# Nanobody variants against an Actinomycetota thioredoxin family protein

The target is a thioredoxin family protein from Actinomycetota.

Target sequence: MNAQASPEPAAPAPTGARPPRLAGLEQPGLVFFFDPASGRCRRVEGFLAQVLQRRRNHRTFKLYRVDRDARPELAQRFGIEAVPALAVLEGKQVRARLEEPRGCQDIERFLAPWLH

Starting nanobody (numbered sequentially, not by an antibody scheme): EVQLVESGGGVVQPGGSLRLSCAASGFTFSSSWMYWYRQAAGIERELIASINPDGKGVYVKSVKGRFTISRDNSENTMYLQMNSLRAEDTGLYYCAKPVNEDELVLDLLNRGFGYWGQGTLVTVSS

Co-folded model of the target and the binder:
Amino acid sequence: MNAQASPEPAAPAPTGARPPRLAGLEQPGLVFFFDPASGRCRRVEGFLAQVLQRRRNHRTFKLYRVDRDARPELAQRFGIEAVPALAVLEGKQVRARLEEPRGCQDIERFLAPWLH
Amino acid sequence: EVQLVESGGGVVQPGGSLRLSCAASGFTFSSSWMYWYRQAAGIERELIASINPDGKGVYVKSVKGRFTISRDNSENTMYLQMNSLRAEDTGLYYCAKPVNEDELVLDLLNRGFGYWGQGTLVTVSS
Repeated sequence: MNAQASPEPAAPAPTGARPPRLAGLEQPGLVFFFDPASGRCRRVEGFLAQVLQRRRNHRTFKLYRVDRDARPELAQRFGIEAVPALAVLEGKQVRARLEEPRGCQDIERFLAPWLH
Repeated sequence: EVQLVESGGGVVQPGGSLRLSCAASGFTFSSSWMYWYRQAAGIERELIASINPDGKGVYVKSVKGRFTISRDNSENTMYLQMNSLRAEDTGLYYCAKPVNEDELVLDLLNRGFGYWGQGTLVTVSS
């Protein structure tokens, strides 16, 4: 299971009520989808770390790691068909996706709109 | 009002099969993502399968190849066909839908499922 100790899902809502609207992210989210058995995914995670070290980008995003086998529904909801993959969230929505980046340049070009 | 009602649980022997149903009302079922979760005694609910509005299912590793999720949008019903059942499949099975279809951050934080049924009990024992 990825990253955080997670609480149980919310209790079922009362009948008849419109579900409450929940707040989105206050900063961009960056989600890394991976397969833990894949060396390629580990390599791409290293490339991502290098890109984010530059010019004070280590806090540019709130970072999430998603194990594709543990959370296949998240990959499905984000439109991710292949790992390794990156997705950028702004507020409540996916703004961009990159599947199978080849190296730091691919990641830098993809993240350029948000990088310092 | 959103209602989700699971049925089809029961007692089966190892290697047996069951088909669970989730009757849905109070929302536009045909455009909604739907999920099956299960909960064994003493552990957290776990996702086992999801299905998008077009009927494409995905599965966690422990059930892939044994379970099939499907939907009938004309009957507002989702199904879980469970084959080759094992003792570790014993638990309370819930259908669920997202609180809001377009709030992906909630799914990421494990906070996105606000509507659950009451559950249907599956017991796999000899």

All structures and binding effects described here are computed predictions that have not been checked by experiment.

## Round 1: G114Y

Binder Gly114, in CDR3, has no stable contact with the target. The tyrosine variant is predicted to bind more tightly and becomes the parent. The nanobody repositions, with Tyr114 against target Ala10 and hydrogen-bonded backbone to backbone with Ala13, while binder Phe113 reaches target Ala13 and Pro14. Closer engagement of this N-terminal stretch may explain the gain.

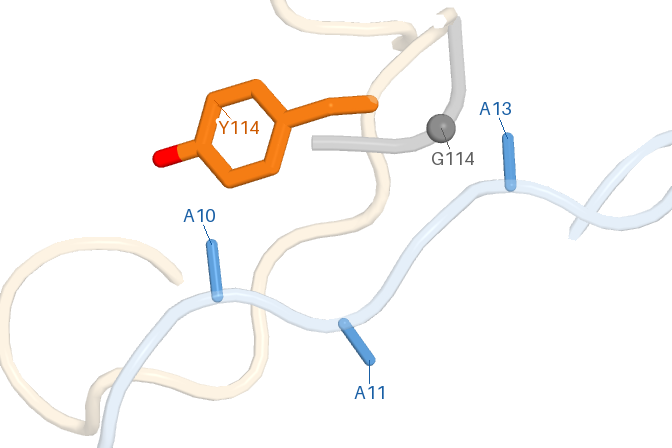
G114Y near target Ala10, Ala11 and Ala13 (blue), with the old residue gray, the new one orange and the old binder superposed on the new pose. Dashes in these pictures mark polar contacts in a single prediction; the text follows the consensus of the predictions, so the two can differ.

## Round 2: Y114A

Alanine replaces the binder tyrosine that contacts target Ala10 and Ala13. Predicted binding is essentially unchanged, and the parent keeps Tyr114. Ala114 forms main-chain hydrogen bonds with target Ala11 and Ala13, suggesting that backbone pairing matters more here than the ring.

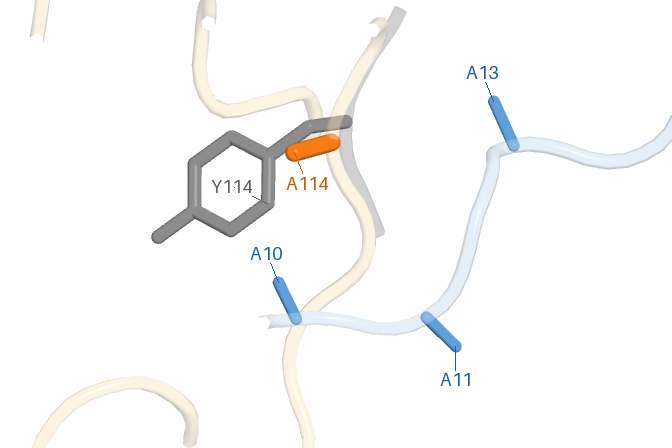
Y114A beside target Ala10, Ala11 and Ala13.

## Round 3: D107M

In CDR3, Asp107 forms a salt bridge with target Arg77 and a backbone hydrogen bond with Arg71. With methionine the modelled interface improves, and the mutation is kept. In an adjusted pose, Met107 retains the hydrogen bond and lies against target Leu74 and Arg77. Covering the leucine and the arginine's hydrocarbon stem probably outweighs the lost charge pair.

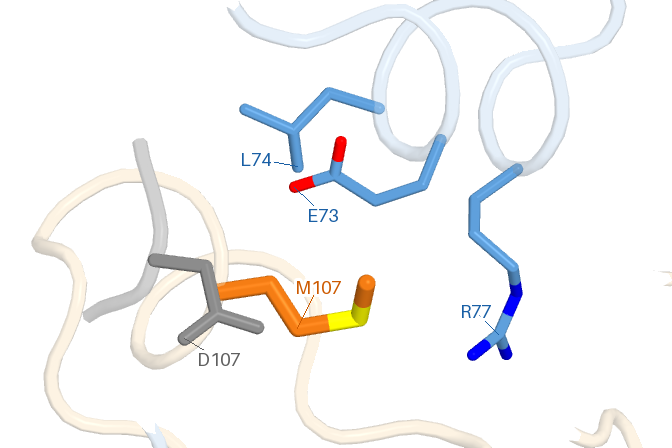
D107M with target Glu73, Leu74 and Arg77.

## Round 4: L108S and F113L

Both mutations fall in CDR3, where Leu108 contacts target Val31, Tyr64 and Phe78, and Phe113 contacts target Pro7, Glu8, Pro9 and Pro19. The variant is predicted to bind far more weakly and is discarded. Ser108 instead meets target Arg71 and Leu74, and Leu113 moves to target Ala11 and Pro20. A small polar serine plausibly leaves the hydrophobic patch uncovered, although this round cannot separate the mutations.

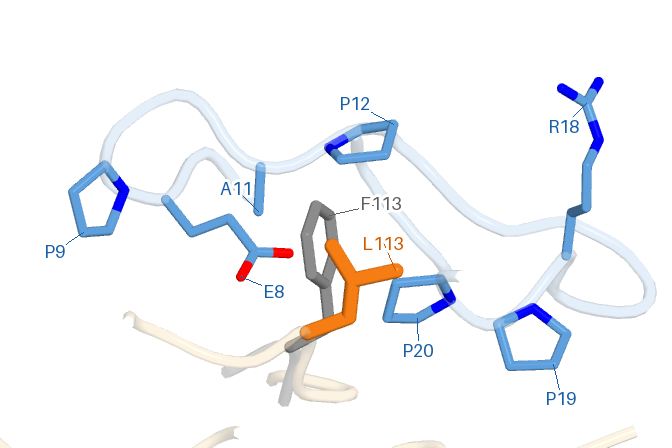
F113L with target residues including Glu8, Pro9, Ala11, Pro19 and Pro20.

## Round 5: S50R

Ser50 of CDR2 hydrogen-bonds to target Gln76. Arginine is expected to hurt greatly, so serine stays. The variant cannot be placed reliably on the target, leaving its contacts unknown. A long, charged side chain may simply not fit here.

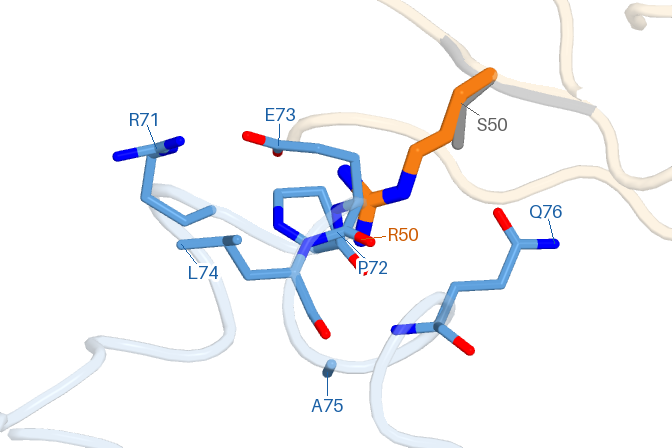
S50R superposed on the parent's pose, beside target Arg71 through Gln76.

## Round 6: N52P and Y114F

CDR2 Asn52 only grazes target Gln76, while CDR3 Tyr114 now contacts target Ala10 and pairs with the Glu8 backbone. The modelled interface deteriorates, and neither mutation is kept. Pro52 remains marginal, Phe114 has no stable partner, and framework contacts with the target's N-terminal stretch disappear. Either that loss or proline's constraint on CDR2 could be responsible.

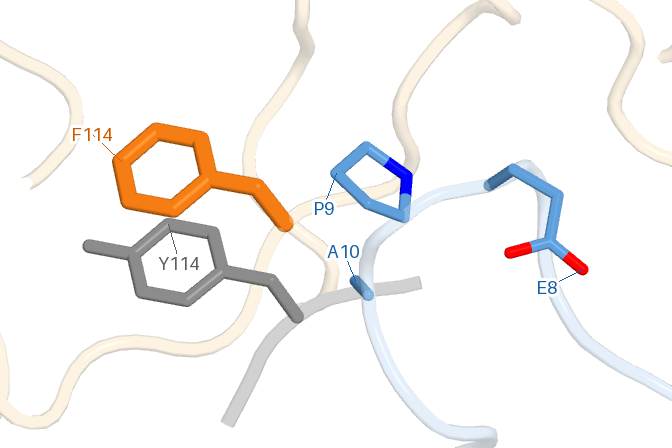
Y114F near target Glu8, Pro9 and Ala10.

## Round 7: L108Y and G112L

Within CDR3, Leu108 rests on target Val31, Tyr64 and Phe78, and Gly112 brushes target Pro9 and Ala10. Much weaker binding is predicted for the pair, so the parent stands. The binder moves, bringing Tyr108 to target Arg71 and Leu74, and Leu112 to target Leu22. Added bulk at either position may push the loop off the hydrophobic patch.

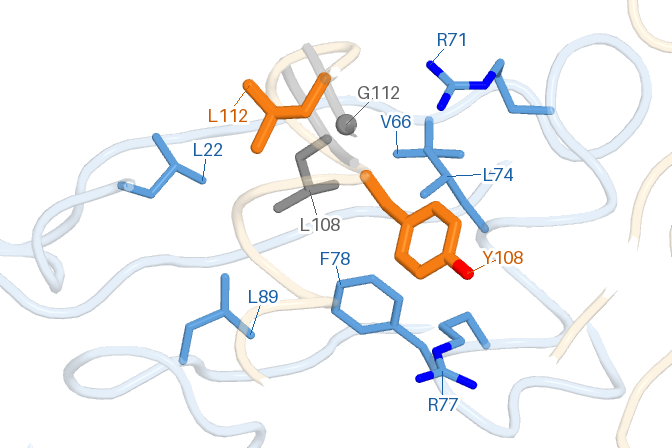
L108Y and G112L with target residues including Leu22, Arg71, Leu74 and Phe78.

## Round 8: E103D

Glu103 in CDR3 forms a salt bridge with target Lys92. Shortening it leaves predicted binding about level, and the parent is retained. Asp103 touches the lysine without the salt bridge, and some framework contacts with the target's N-terminal stretch lapse, apparently at little cost.

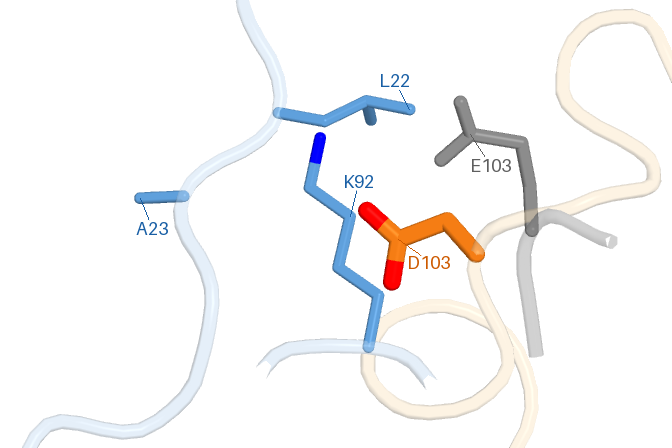
E103D beside target Leu22, Ala23 and Lys92.

## Round 9: E103D and F113L

The parent's Glu103 pairs with target Lys92, and its Phe113 lies against target Pro7, Glu8, Pro9 and Pro19. Together the mutations are expected to help, and both are carried forward. In the new pose, Asp103 both touches target Lys92 and forms a salt bridge with it. Binder Leu104 gains a main-chain hydrogen bond to that lysine, and binder Met107 reaches target Glu73. Because E103D alone is neutral, F113L appears to contribute, at least alongside Asp103. Leu113 has no persistent target contact, so it may act by letting CDR3 settle differently.

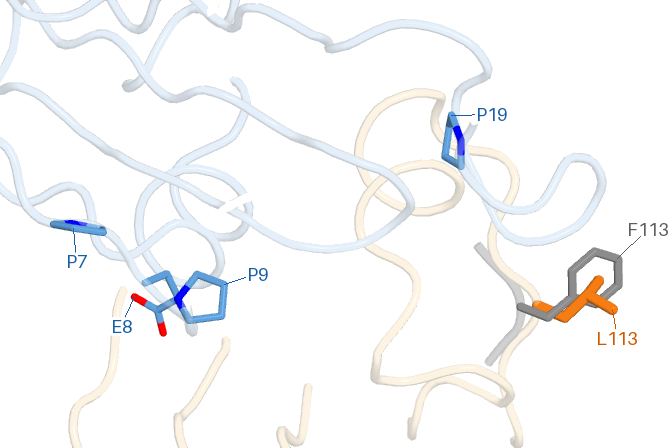
F113L with target Pro7, Glu8, Pro9 and Pro19.

## Round 10: I51F

Ile51 in CDR2 makes only glancing contact with target Gln76. The phenylalanine variant is predicted to bind more weakly and is dropped. Phe51 is equally peripheral, and the repositioned binder even gains interactions elsewhere, so the contacts do not explain the result.

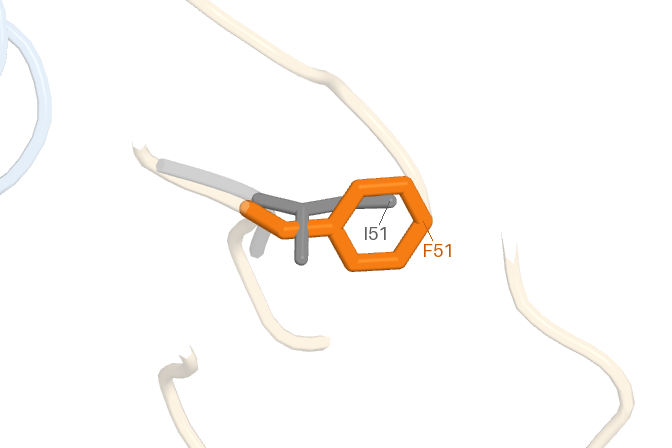
I51F, with the old binder superposed on the new pose and no target residue near enough to draw.

## Round 11: M107D

Binder Met107, which contacts target Glu73, Leu74 and Arg77, reverts to aspartate. The modelled interface deteriorates, and methionine stays. Asp107 keeps the backbone hydrogen bond to target Arg71 and restores the Arg77 salt bridge, but loses the packing. As in round 3, nonpolar coverage seems more valuable than the charge pair.

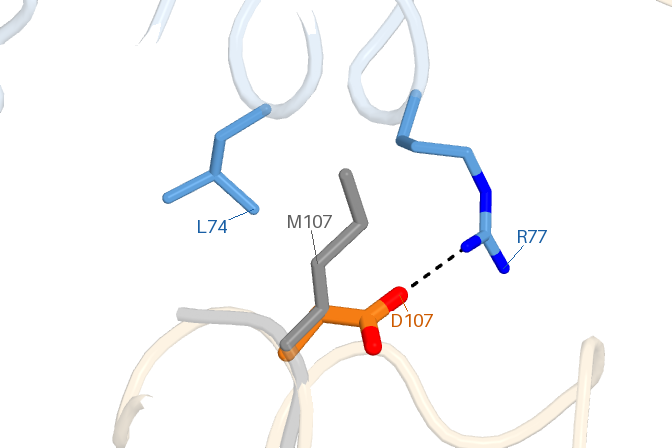
M107D near target Leu74 and Arg77, with the old binder aligned to the new pose.

## Round 12: L104K

CDR3 Leu104 sits against target Arg77 and Phe78 and pairs with the Lys92 backbone. Lysine is expected to hurt and is not adopted. Lys104 reaches target Phe78, Leu89 and Val94 but brings its positive charge close to Arg77. Repulsion and largely nonpolar surroundings probably both count against it.

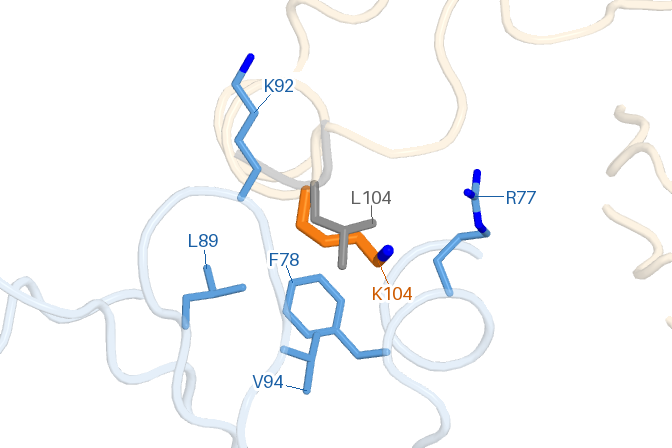
L104K among target Arg77, Phe78, Leu89, Lys92 and Val94.

## Round 13: G57Y

Gly57 of CDR2 lies just within reach of target Gln76. Tyrosine makes no appreciable difference to predicted binding, and the parent stands. Although the binder moves, Tyr57 remains on the fringe, where the ring seems to find little to engage.

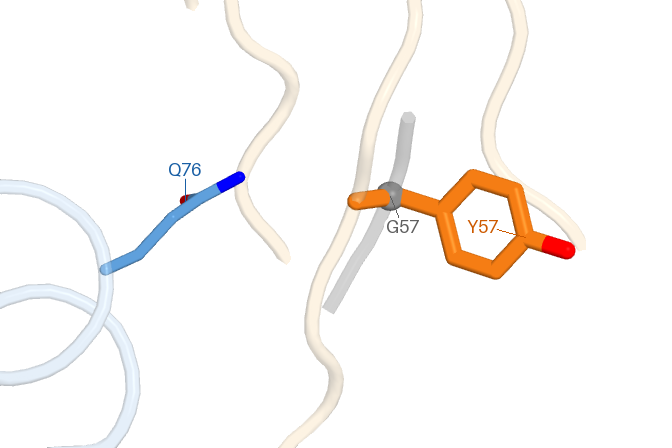
G57Y near target Gln76, with the old binder overlaid on the new pose.

## Round 14: V58E

Val58, also in CDR2, contacts target Pro72 and Gln76. Weaker binding is predicted with glutamate, so valine is retained. In an altered pose, Glu58 keeps the glutamine contact but loses the proline, whose nonpolar ring likely suits valine better than a carboxylate.

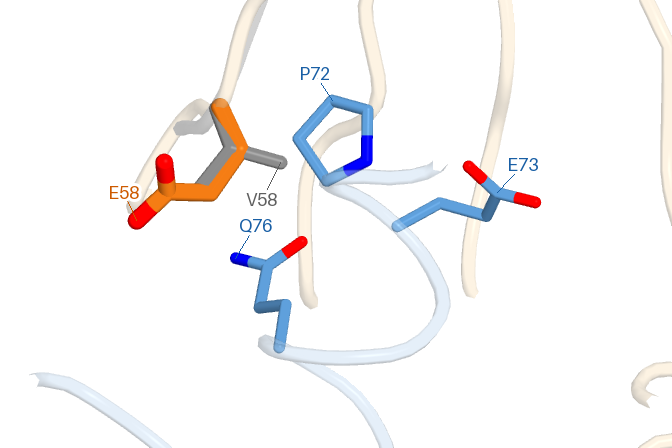
V58E beside target Pro72, Glu73 and Gln76.

## Round 15: Y59F

CDR2 Tyr59 skims target Pro72. Without its hydroxyl, the modelled interface is about as good, and the parent is unchanged. The binder adjusts its position, but Phe59 stays marginal, suggesting that the hydroxyl adds little.

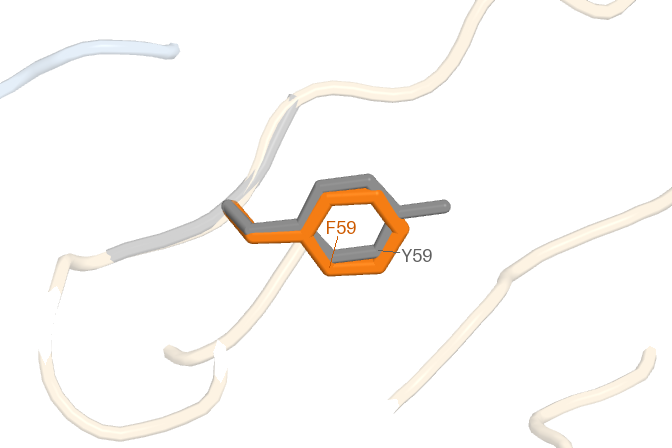
Y59F, with the old binder aligned to the new pose and no target residue within drawing range.

## Round 16: L108E

In this parent, binder Leu108 rests on target Val31 and Tyr64. Glutamate is expected to hurt severely and is rejected. Glu108 forms a salt bridge with target Lys62 and a hydrogen bond with Tyr64, but leaves Val31. As the binder moves, its Leu104, Val105 and Met107 lose their respective interactions with target Phe78, Leu25 and Arg71. The new polar bonds apparently cannot repay the disruption along the loop.

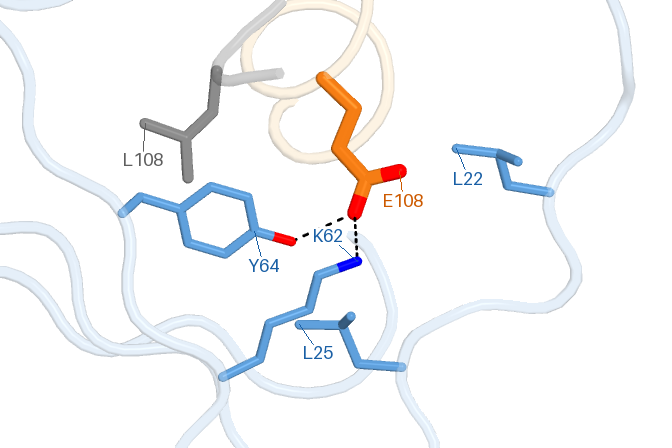
L108E with target Leu22, Leu25, Lys62 and Tyr64, the old binder superposed on the new pose.

## Round 17: D103Y

Binder Asp103 holds target Lys92 through packing and a salt bridge. With tyrosine the modelled interface deteriorates sharply, so aspartate remains. Tyr103 still touches the lysine, but the salt bridge and the adjacent main-chain bond from binder Leu104 vanish as the pose changes. Since glutamate is also tolerated here, lost charge or added bulk is the likely cause.

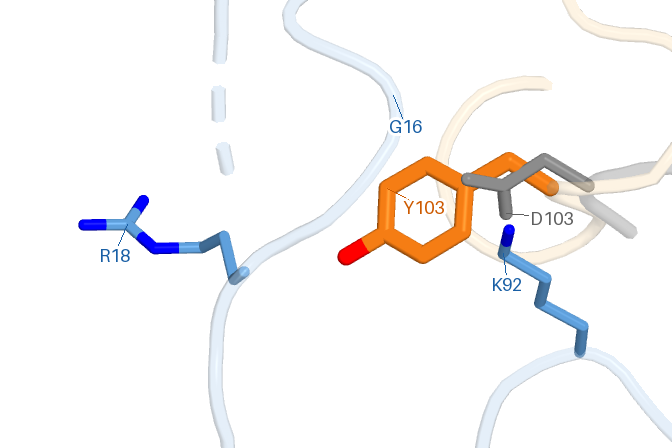
D103Y near target Gly16, Arg18 and Lys92, with the old binder overlaid on the new pose.

## Round 18: S50G and L108M

CDR2 Ser50 hydrogen-bonds to target Gln76, and CDR3 Leu108 contacts target Val31 and Tyr64. The double mutant is predicted to bind more weakly and is set aside. Gly50 loses the hydrogen bond, whereas Met108 keeps leucine's partners and adds target Leu74 and Phe78. The binder also shifts, shedding other CDR3 contacts. Either mutation could underlie the decline.

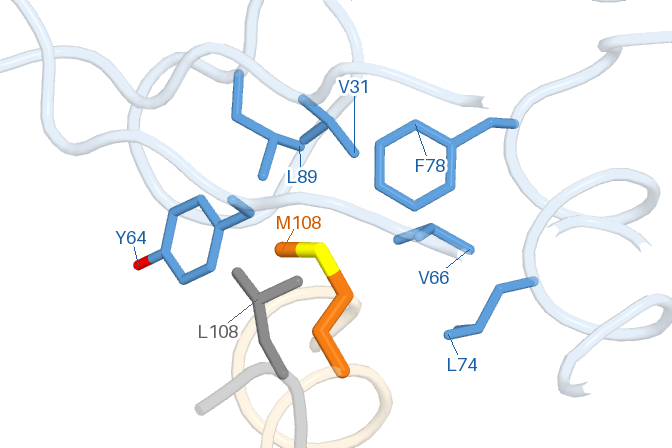
L108M among target Val31, Tyr64, Val66, Leu74, Phe78 and Leu89.

## Final design and the target's preferences

The best design is the round 9 variant, carrying E103D, D107M, F113L and G114Y. It is predicted to bind far more tightly than the start, with moderate confidence in the modelled interface.

Final sequence: EVQLVESGGGVVQPGGSLRLSCAASGFTFSSSWMYWYRQAAGIERELIASINPDGKGVYVKSVKGRFTISRDNSENTMYLQMNSLRAEDTGLYYCAKPVNEDDLVLMLLNRGLYYWGQGTLVTVSS

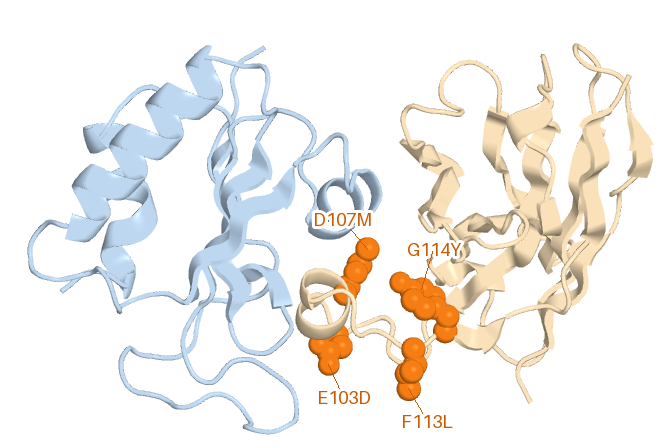
The final complex, with the target pale blue, the binder pale orange and side chains that differ from the start as orange spheres.

The predictions favor a hydrophobic CDR3 core: Leu104 on target Arg77 and Phe78, Met107 on target Glu73, Leu74 and Arg77, and Leu108 on target Val31 and Tyr64. Binder Val105 and Leu109 extend this surface, and an acidic residue at binder position 103 complements target Lys92.

Along target Pro72 to Arg77, the models favor a small hydrogen-bonding residue at binder position 50 and a nonpolar one at 58, accompanied by CDR1 Trp33 and Tyr35, which are not varied here. Binder position 114 accepts tyrosine or alanine, leucine suits 113 alongside Asp103, and positions 57 and 59 tolerate the aromatic residues tried.

The predictions disfavor arginine at binder position 50, phenylalanine at 51 and tyrosine at 103. They also count against the charged residues tried at 58, 104, 107 and 108, even where a salt bridge forms in place of the hydrophobic contact.